User: How can a nanobody grip a mostly helical surface where a few hydrophobic side chains lie among many charged and polar ones? My target is a PRD domain-containing protein from Eubacteriales, possibly just one domain of it.

Target sequence: MNLNELLMERLNILEENHVICKEAASFSKIAVVHILAEIPDLEESKAVMFITHLAMAVQRILSGEDETALDSEVLKSVMDEPVFRQAQELRDELLQETEIQFPQSEKDFLAVHLCNLLT

Starting nanobody: EVQLVESGGGLVQAGGSLRLFCAASGFTGSVVIDAWLRQAPGKRREWVALITKKGRIKYAKSVKDRFTISRDNAKNTVSLQMNSLKPEDTAIYFCAKLLQEGGSAFFSWGQGTQVTVSS

Predicted complex (target, then binder):
């Protein structure tokens, strides 16, 4: 099973077990394609961790759950990383593929996770 | 039943060109992403090019400026123009689609077509 198939299957399991709704699963599958395209040598454990965090974030947004914004010093530290602009660009590409409205706290969270993925 | 069939593969000298085609049938929903992937002997399957429903295009760094993905919605075909081919491009090439029906998304692959680039 290649990494693309593995990540798609993980998202199917989360949806089948009602951990995430179909809309969260569908957007997360779009994200799988984009991150694997951007990072061809992505390690499996990083990919699984990222896609799980993304799926849970989308589910929070769709459920209307409140979330705590990132600490400003943590965000500032990540903003100094060499890959941060690339992470922002990838985040913005992903967000353009959905009508789901991400609050700024979740946009920042996503950028941080994408930095970790790119590092 | 979704069926994706690749064509246009073959043997070509280094520096040459090939054009791959992907024909699709057997689905009633919409195409969210059209993609080309490849797998060289002993390597993991890797992403080559994608085009989104909104028309955004992305290429792997190794093929950028040499390969062009195109979509013809009227003919329900996707193509990959491959120029300046190198021995490193030798692989089985797969078309793939992320499809959406009733809000649910799923990924589908073709059987692949062999591209061999001789030095």
């Amino acid at each position: 099973m290649n990494l693309n198939e593995l990540l798609m299957e993980r998202l199917n399991i989360l949806e089948e077990n009602h951990v995430i709704c179909k809309e969260a699963a569908s957007f997360s599958k779009i994200a799988v394609v984009h991150i694997l395209a951007e990072i061809p040598d992505l390690e499996e454990s990083k990919a699984v961790m990222f896609i799980t965090h993304l799926a849970m974030a989308v589910q929070r947004i769709l459920s209307g759950e409140d979330e705590t914004a990132l600490d400003s010093e943590v965000l500032k530290s990540v903003m100094d990383e060499p890959v941060f602009r690339q992470a922002q660009e990838l985040r913005d590409e992903l967000l353009q593929e959905t009508e789901i409205q991400f609050p700024q706290s979740e946009k920042d969270f996503l950028a941080v996770h994408l930095c970790n993925l790119l590092t | 039943e979704v069926q994706l069939v690749e064509s246009g593969g073959g043997l070509v000298q280094a520096g040459g060109s090939l054009r791959l085609f992907c024909a699709a049938s057997g689905f009633t929903g919409s195409v969210v992403i059209d993609a080309w992937l490849r797998q060289a002997p002993g390597k993991r399957r890797e992403w080559v090019a994608l085009i989104t429903k909104k028309g955004r295009i992305k290429y792997a760094k190794s093929v950028k400026d040499r390969f062009t993905i195109s979509r013809d919605n009227a003919k329900n075909t996707v193509s990959l123009q491959m120029n300046s081919l190198k021995p490193e491009d030798t692989a089985i090439y797969f078309c793939a689609k992320l499809l959406q029906e009733g809000g649910s998304a799923f990924f589908s692959w073709g059987q692949g077509t062999q591209v061999t680039v001789s030095s």

Reply: It has to cover the hydrophobic groups while leaving the polar ones with partners or water. The effects I describe, structures and outcomes alike, come from a structure prediction model and may not match real binding.

In the starting design, CDR1 residues Val32 and Ile33 meet target Ile30, with Ile33 also touching target Val33. CDR2 faces the target's Glu38, Glu93, Gln96 and Glu97, while CDR3 spans its Asn4, Met8, Ser26, Lys29, Ile30 and Val33. Framework residues Arg44, Trp47 and Trp109 also make contact.

User: What does R56D/F107K do to the nanobody?

Reply: This mutant is expected to be a far weaker binder than the start. Binder Arg56 originally hydrogen-bonds to target Gln96 and forms a salt bridge with Glu97, while Phe107 rests on target Asn4, Met8 and Val33. The mutant has no reliable placement. An acid beside a glutamate and a charge on a hydrophobic patch are both plausible causes.

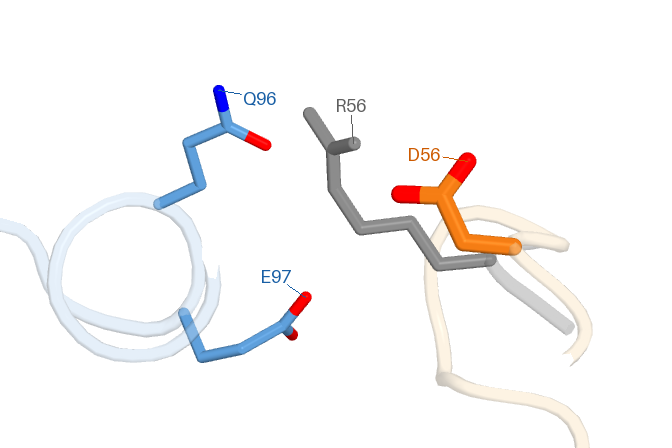
R56D overlaid on the earlier pose, with the old side chain gray, the new one orange, and target Gln96 and Glu97 blue. Only one of the repeated predictions is pictured each time, with dashes for its possible hydrogen bonds; a bond that most other predictions lack is treated as absent in the text.

User: And L98D/G103L, both in CDR3?

Reply: Predicted affinity is much lower, so the start stays. Binder Leu98 lies against target Lys29 and Ile30, and the Gly103 backbone hydrogen-bonds to target Ser26. No convincing complex emerges after the mutations. Burying aspartate in place of leucine is probably costly, though losing glycine's flexibility may contribute.

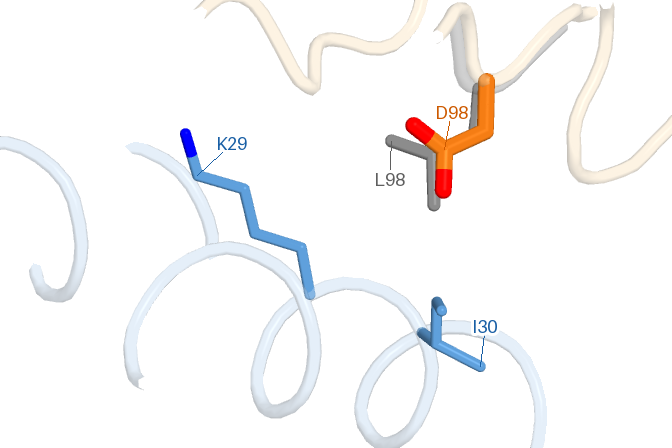
L98D superimposed on the earlier pose beside target Lys29 and Ile30.

User: What about Q100L in the same loop?

Reply: It performs about like the start in silico and is not kept. Glutamine and leucine both only graze target Ser26, so the added hydrophobic surface probably has little to cover. Elsewhere, binder Arg56 shifts its salt bridge from target Glu97 to Glu93.

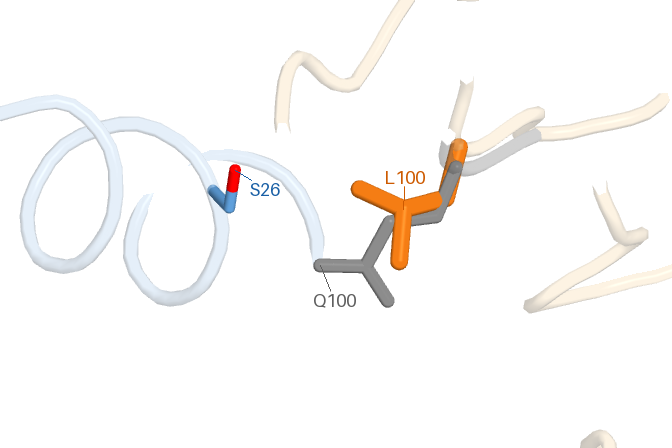
Q100L next to target Ser26.

User: How does G103L/S104E fare?

Reply: It is predicted to bind worse than the start. Binder Leu103 leans on target Lys22 but lacks glycine's backbone hydrogen bond to Ser26. Binder Ser104 has only glancing contacts, whereas Glu104 forms a salt bridge with target Lys22 and sits close to Glu15. Repulsion between the acids and the lost hydrogen bond may outweigh the new pairing.

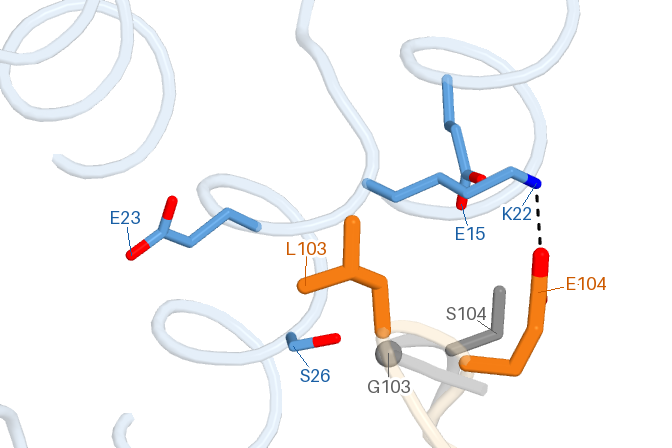
G103L/S104E among target Glu15, Lys22, Glu23 and Ser26.

User: What happens with I33V/K58P, in CDR1 and CDR2?

Reply: The mutant badly underperforms the start in silico. Binder Ile33 covers target Ile30 and Val33, and Lys58 forms salt bridges with target Glu38 and Glu93. With both replaced, the binding mode is uncertain. Valine offers less surface, while proline removes the charge and constrains the backbone, so either could be responsible.

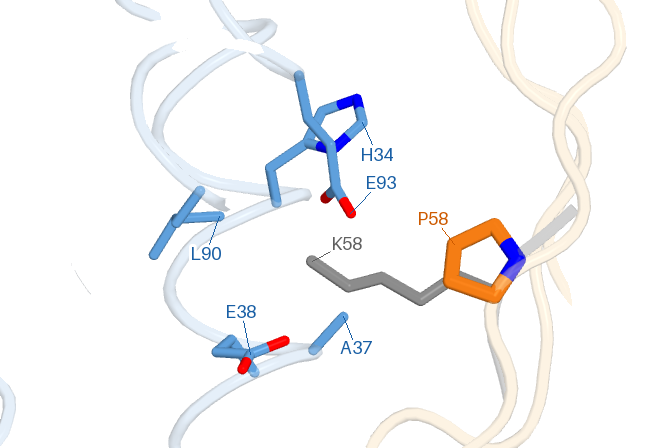
K58P laid over the earlier pose near target His34, Ala37, Glu38, Leu90 and Glu93.

User: How does R56S/G102M compare?

Reply: Predicted affinity is essentially unchanged, and the start remains the best design so far. Binder Ser56 hydrogen-bonds to target Glu97, replacing arginine's salt bridge there and its contacts with Gln96. Binder Thr52 and Lys54 also gain interactions with Glu97, and in CDR3 the Met102 backbone hydrogen-bonds to target Lys22, which glycine only brushes. These gains may offset the losses, suggesting that position 56 can do without a positive charge.

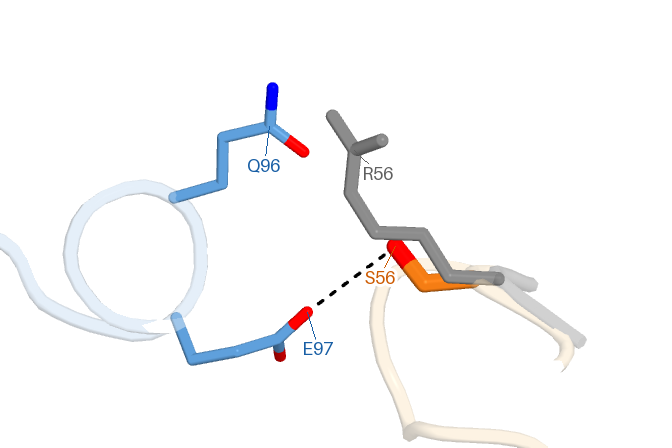
R56S beside target Gln96 and Glu97.

User: What is expected of L98Y/G102V?

Reply: It is expected to be a much weaker binder than the start. With no dependable placement, I cannot say what replaces binder Leu98 on target Lys29 and Ile30. Tyrosine may be too bulky there, or branched valine may restrict the loop near target Lys22.

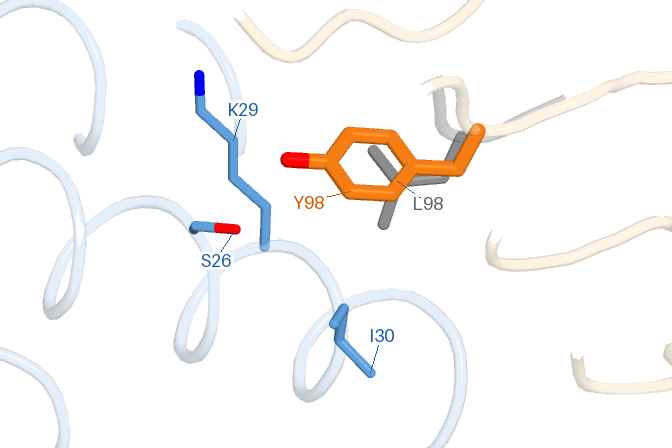
L98Y with target Ser26, Lys29 and Ile30.

User: And T52N/L98S?

Reply: This pair is predicted to bind far worse than the start. Binder Thr52, in CDR2, normally rests against target Glu97, but the mutant's contacts cannot be assigned. Serine is probably too small and polar to cover target Lys29 and Ile30. Aspartate, tyrosine and serine at binder position 98 all accompany large losses, which suggests that leucine matters, although each comes with another mutation.

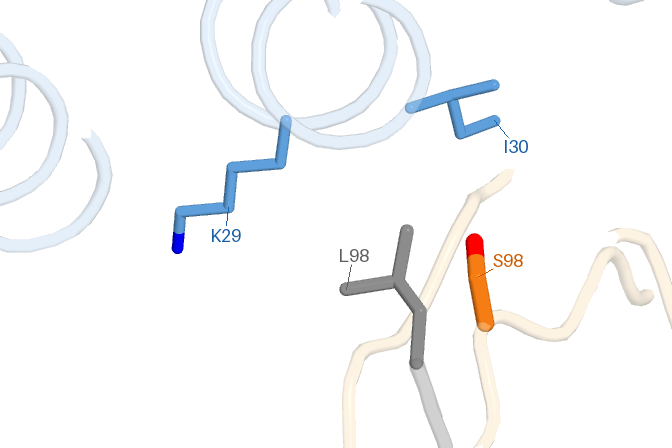
L98S facing target Lys29 and Ile30.

User: What does V32T/S104K do?

Reply: It underperforms the start in silico. Binder Thr32 keeps valine's contact with target Ile30, though with a more polar side chain. Binder Lys104 merely skims target Glu15 without forming a salt bridge, and Gly103 loses its backbone hydrogen bond to target Ser26. Poorer hydrophobic matching or a disturbed CDR3 could explain the drop.

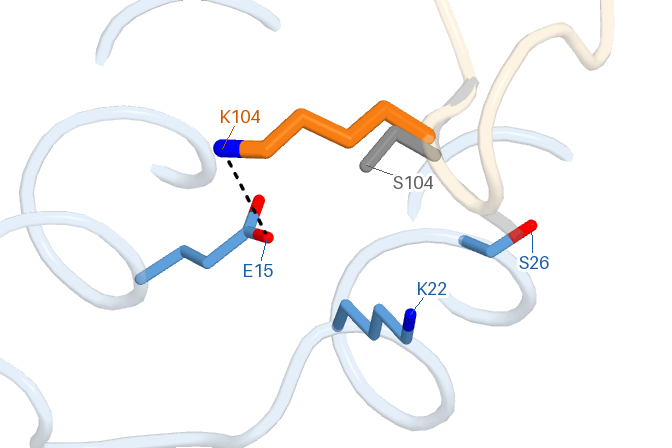
S104K near target Glu15, Lys22 and Ser26.

User: How about S104N/F107D?

Reply: Predicted affinity falls far below that of the start, and the nanobody finds no well-defined position. Binder Ser104 is peripheral, whereas Phe107 covers target Asn4, Met8 and Val33. I suspect the aspartate more, since it would bring a charge to that patch and sit near target Glu5, but the pair does not isolate it.

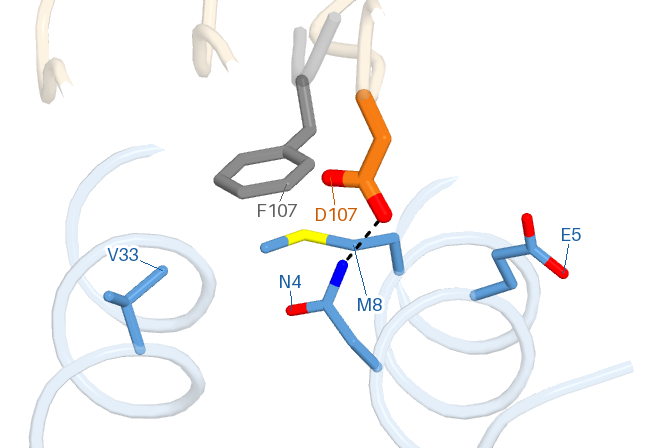
F107D placed on the earlier pose with target Asn4, Glu5, Met8 and Val33.

User: What does F107I do alone?

Reply: It is predicted to bind far better and becomes the best design so far. Binder Ile107 packs against target Met8, giving up phenylalanine's contacts with Asn4 and Val33, and framework Trp47 gains a hydrogen bond to target Asn4. Binder Ile33 loses contact with target Ile30, and Arg56 loses its salt bridge to target Glu97. A smaller aliphatic side chain may let the neighboring framework settle well enough to outweigh those losses.

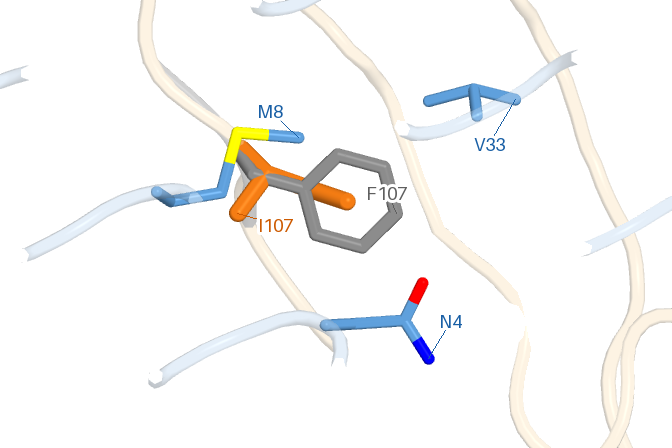
F107I beside target Asn4, Met8 and Val33.

User: With Ile107 carried forward, what about T52N/A105N?

Reply: The mutant is expected to be a much weaker binder than the F107I design. Binder Asn52 trades threonine's packing on target Glu97 for a hydrogen bond. In CDR3, Asn105 still engages target Ser26 and Lys29 as alanine does, now with added packing on Lys29. Binder Arg44 and Gly102 gain contacts with target Asp41 and Lys22, respectively. The contacts do not explain the loss.

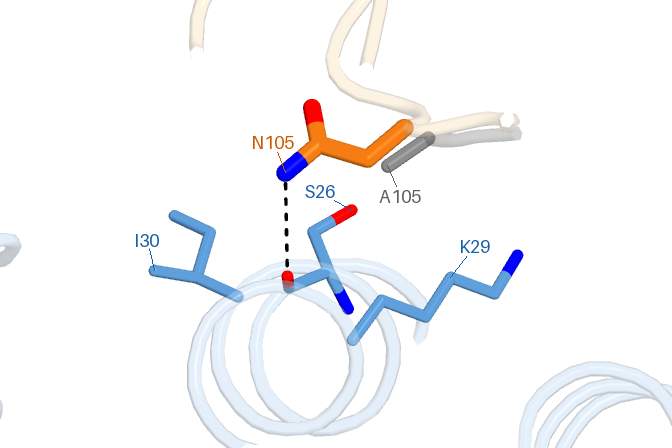
A105N with target Ser26, Lys29 and Ile30.

User: And R56Y/K58L in CDR2?

Reply: It greatly underperforms the F107I design in silico, with no trustworthy docked arrangement. The mutations remove binder Arg56, which hydrogen-bonds to target Gln96, and Lys58, which pairs with target Glu38 and Glu93. Since the Ser56 mutant is tolerated and both mutants lacking Lys58 fare poorly, the lysine is the likelier cause, though tyrosine's bulk may contribute.

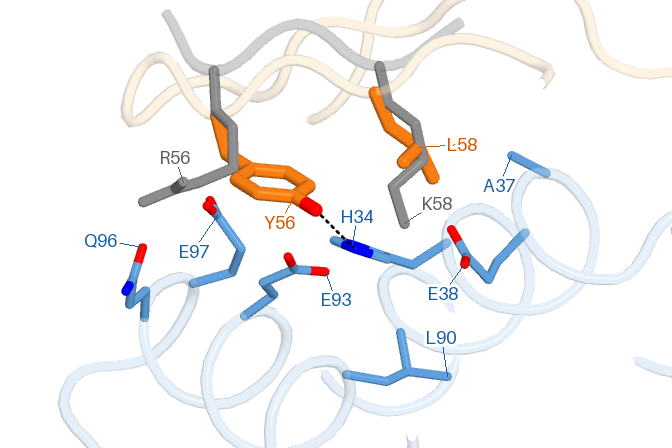
R56Y/K58L with nearby target residues including Glu38, Glu93, Gln96 and Glu97.

User: What about R56H alone?

Reply: It is predicted to bind about as well as the F107I design, which stays the best so far. Binder His56 rests on target Gln96 and hydrogen-bonds to Glu97, whereas arginine hydrogen-bonds to Gln96. Binder Thr52 and Lys54 add interactions with Glu97, and Ile33 regains target Ile30. The exchange appears roughly even.

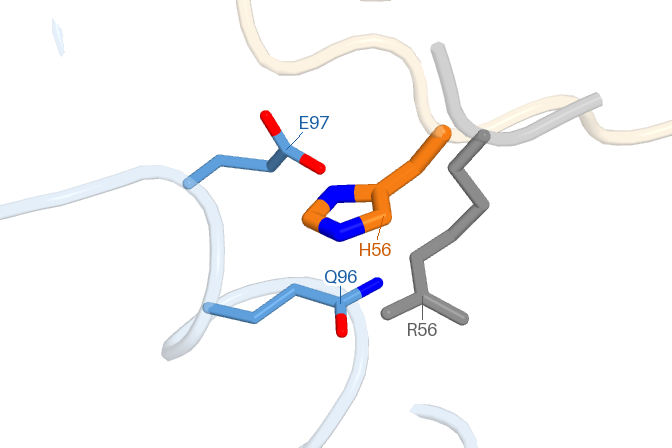
R56H next to target Gln96 and Glu97.

User: And the combination R56H/I107L?

Reply: Predicted affinity is higher, making this the best design so far, and both mutations carry forward. Binder His56 again trades arginine's hydrogen bond to target Gln96 for packing there and a bond to Glu97, while Leu107 touches target Met8 as isoleucine does. Binder Lys54 gains a salt bridge with target Glu99, Thr52 hydrogen-bonds to target Glu97, and Ile33 regains target Ile30. Because R56H alone is neutral, the gain probably comes from leucine's shape, alone or together with histidine.

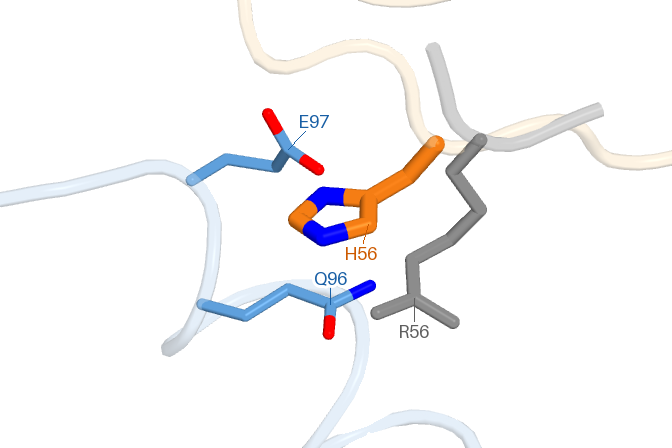
R56H in the double mutant, with target Gln96 and Glu97.

User: What follows from V32W/L107N?

Reply: This mutant is predicted to bind far worse than the R56H/I107L design. Binder Trp32 keeps valine's contact with target Ile30 and extends to Ser26, but Asn107 leaves target Met8 and scarcely reaches Asn4. Framework Trp47 loses its hold on target Asn4, and Arg44 its hydrogen bond to the backbone of target Leu42. A polar residue at 107 may unseat this side of the interface, though the bulky tryptophan could also shift it.

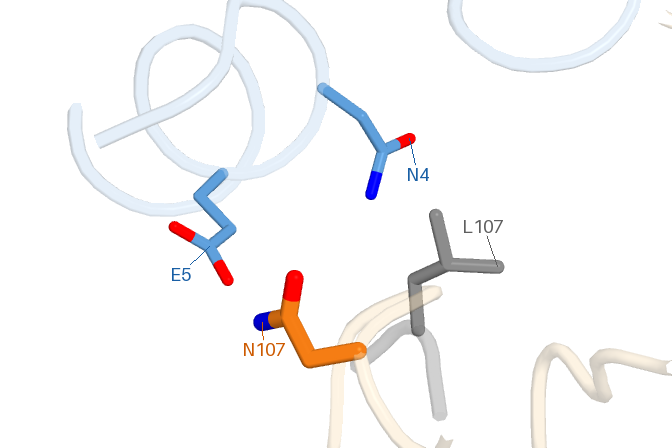
L107N near target Asn4 and Glu5, with the old binder overlaid on the new pose.

User: How does S30I/V32L in CDR1 do?

Reply: It outperforms the R56H/I107L design in silico, and both mutations are kept. Binder Leu32 lies against target Ile30 just as valine does, while binder position 30 makes no consistent target contact as either serine or isoleucine. Leucine's longer reach may improve the fit, but the contacts do not show why the pair helps or which mutation matters.

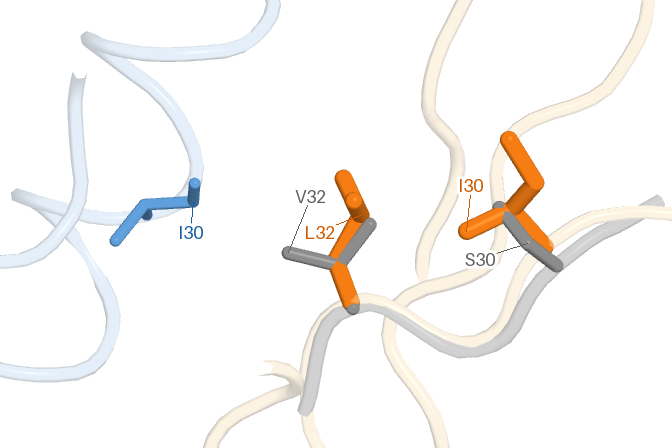
The binder's S30I/V32L shown with target Ile30.

User: Which design ranks highest overall?

Reply: It is the one carrying S30I/V32L/R56H/F107L. It is expected to be a far stronger binder than the start, and its interface is predicted with confidence.

Its sequence is: EVQLVESGGGLVQAGGSLRLFCAASGFTGIVLIDAWLRQAPGKRREWVALITKKGHIKYAKSVKDRFTISRDNAKNTVSLQMNSLKPEDTAIYFCAKLLQEGGSAFLSWGQGTQVTVSS

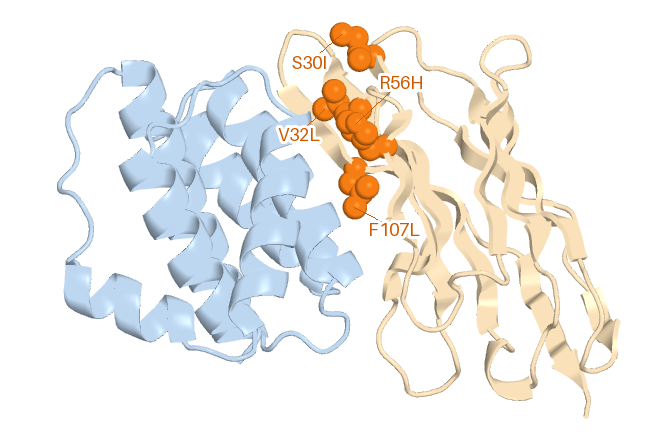
The whole final complex, with the target pale blue, the binder pale orange, and the side chains changed by S30I/V32L/R56H/F107L as orange spheres.

User: What does this target want from a binder?

Reply: The predictions favor aliphatic side chains on its hydrophobic spots. The clearest case is binder position 107, where leucine or isoleucine against target Met8 ranks above phenylalanine. Binder Leu32, Ile33 and Leu98 cover the area around target Ile30, though the evidence for them comes only from paired mutations.

Around these, the favored design has matched polar partners: binder Lys58 for target Glu38 and Glu93, Lys54 for target Glu99, and Thr52 for target Glu97. Binder position 56 accepts arginine, histidine or serine, all able to hydrogen-bond. Small residues at binder positions 103 to 105 lie along target Glu15, Ser26 and Lys29, while framework Trp47 and Trp109 pack around target Asn4 and Arg44 hydrogen-bonds to the target's backbone.

With the same caution about paired mutations, the predictions argue against charged or polar residues at binder position 107, replacing Leu98 or Lys58, and enlarging Gly103, Ser104 or Ala105.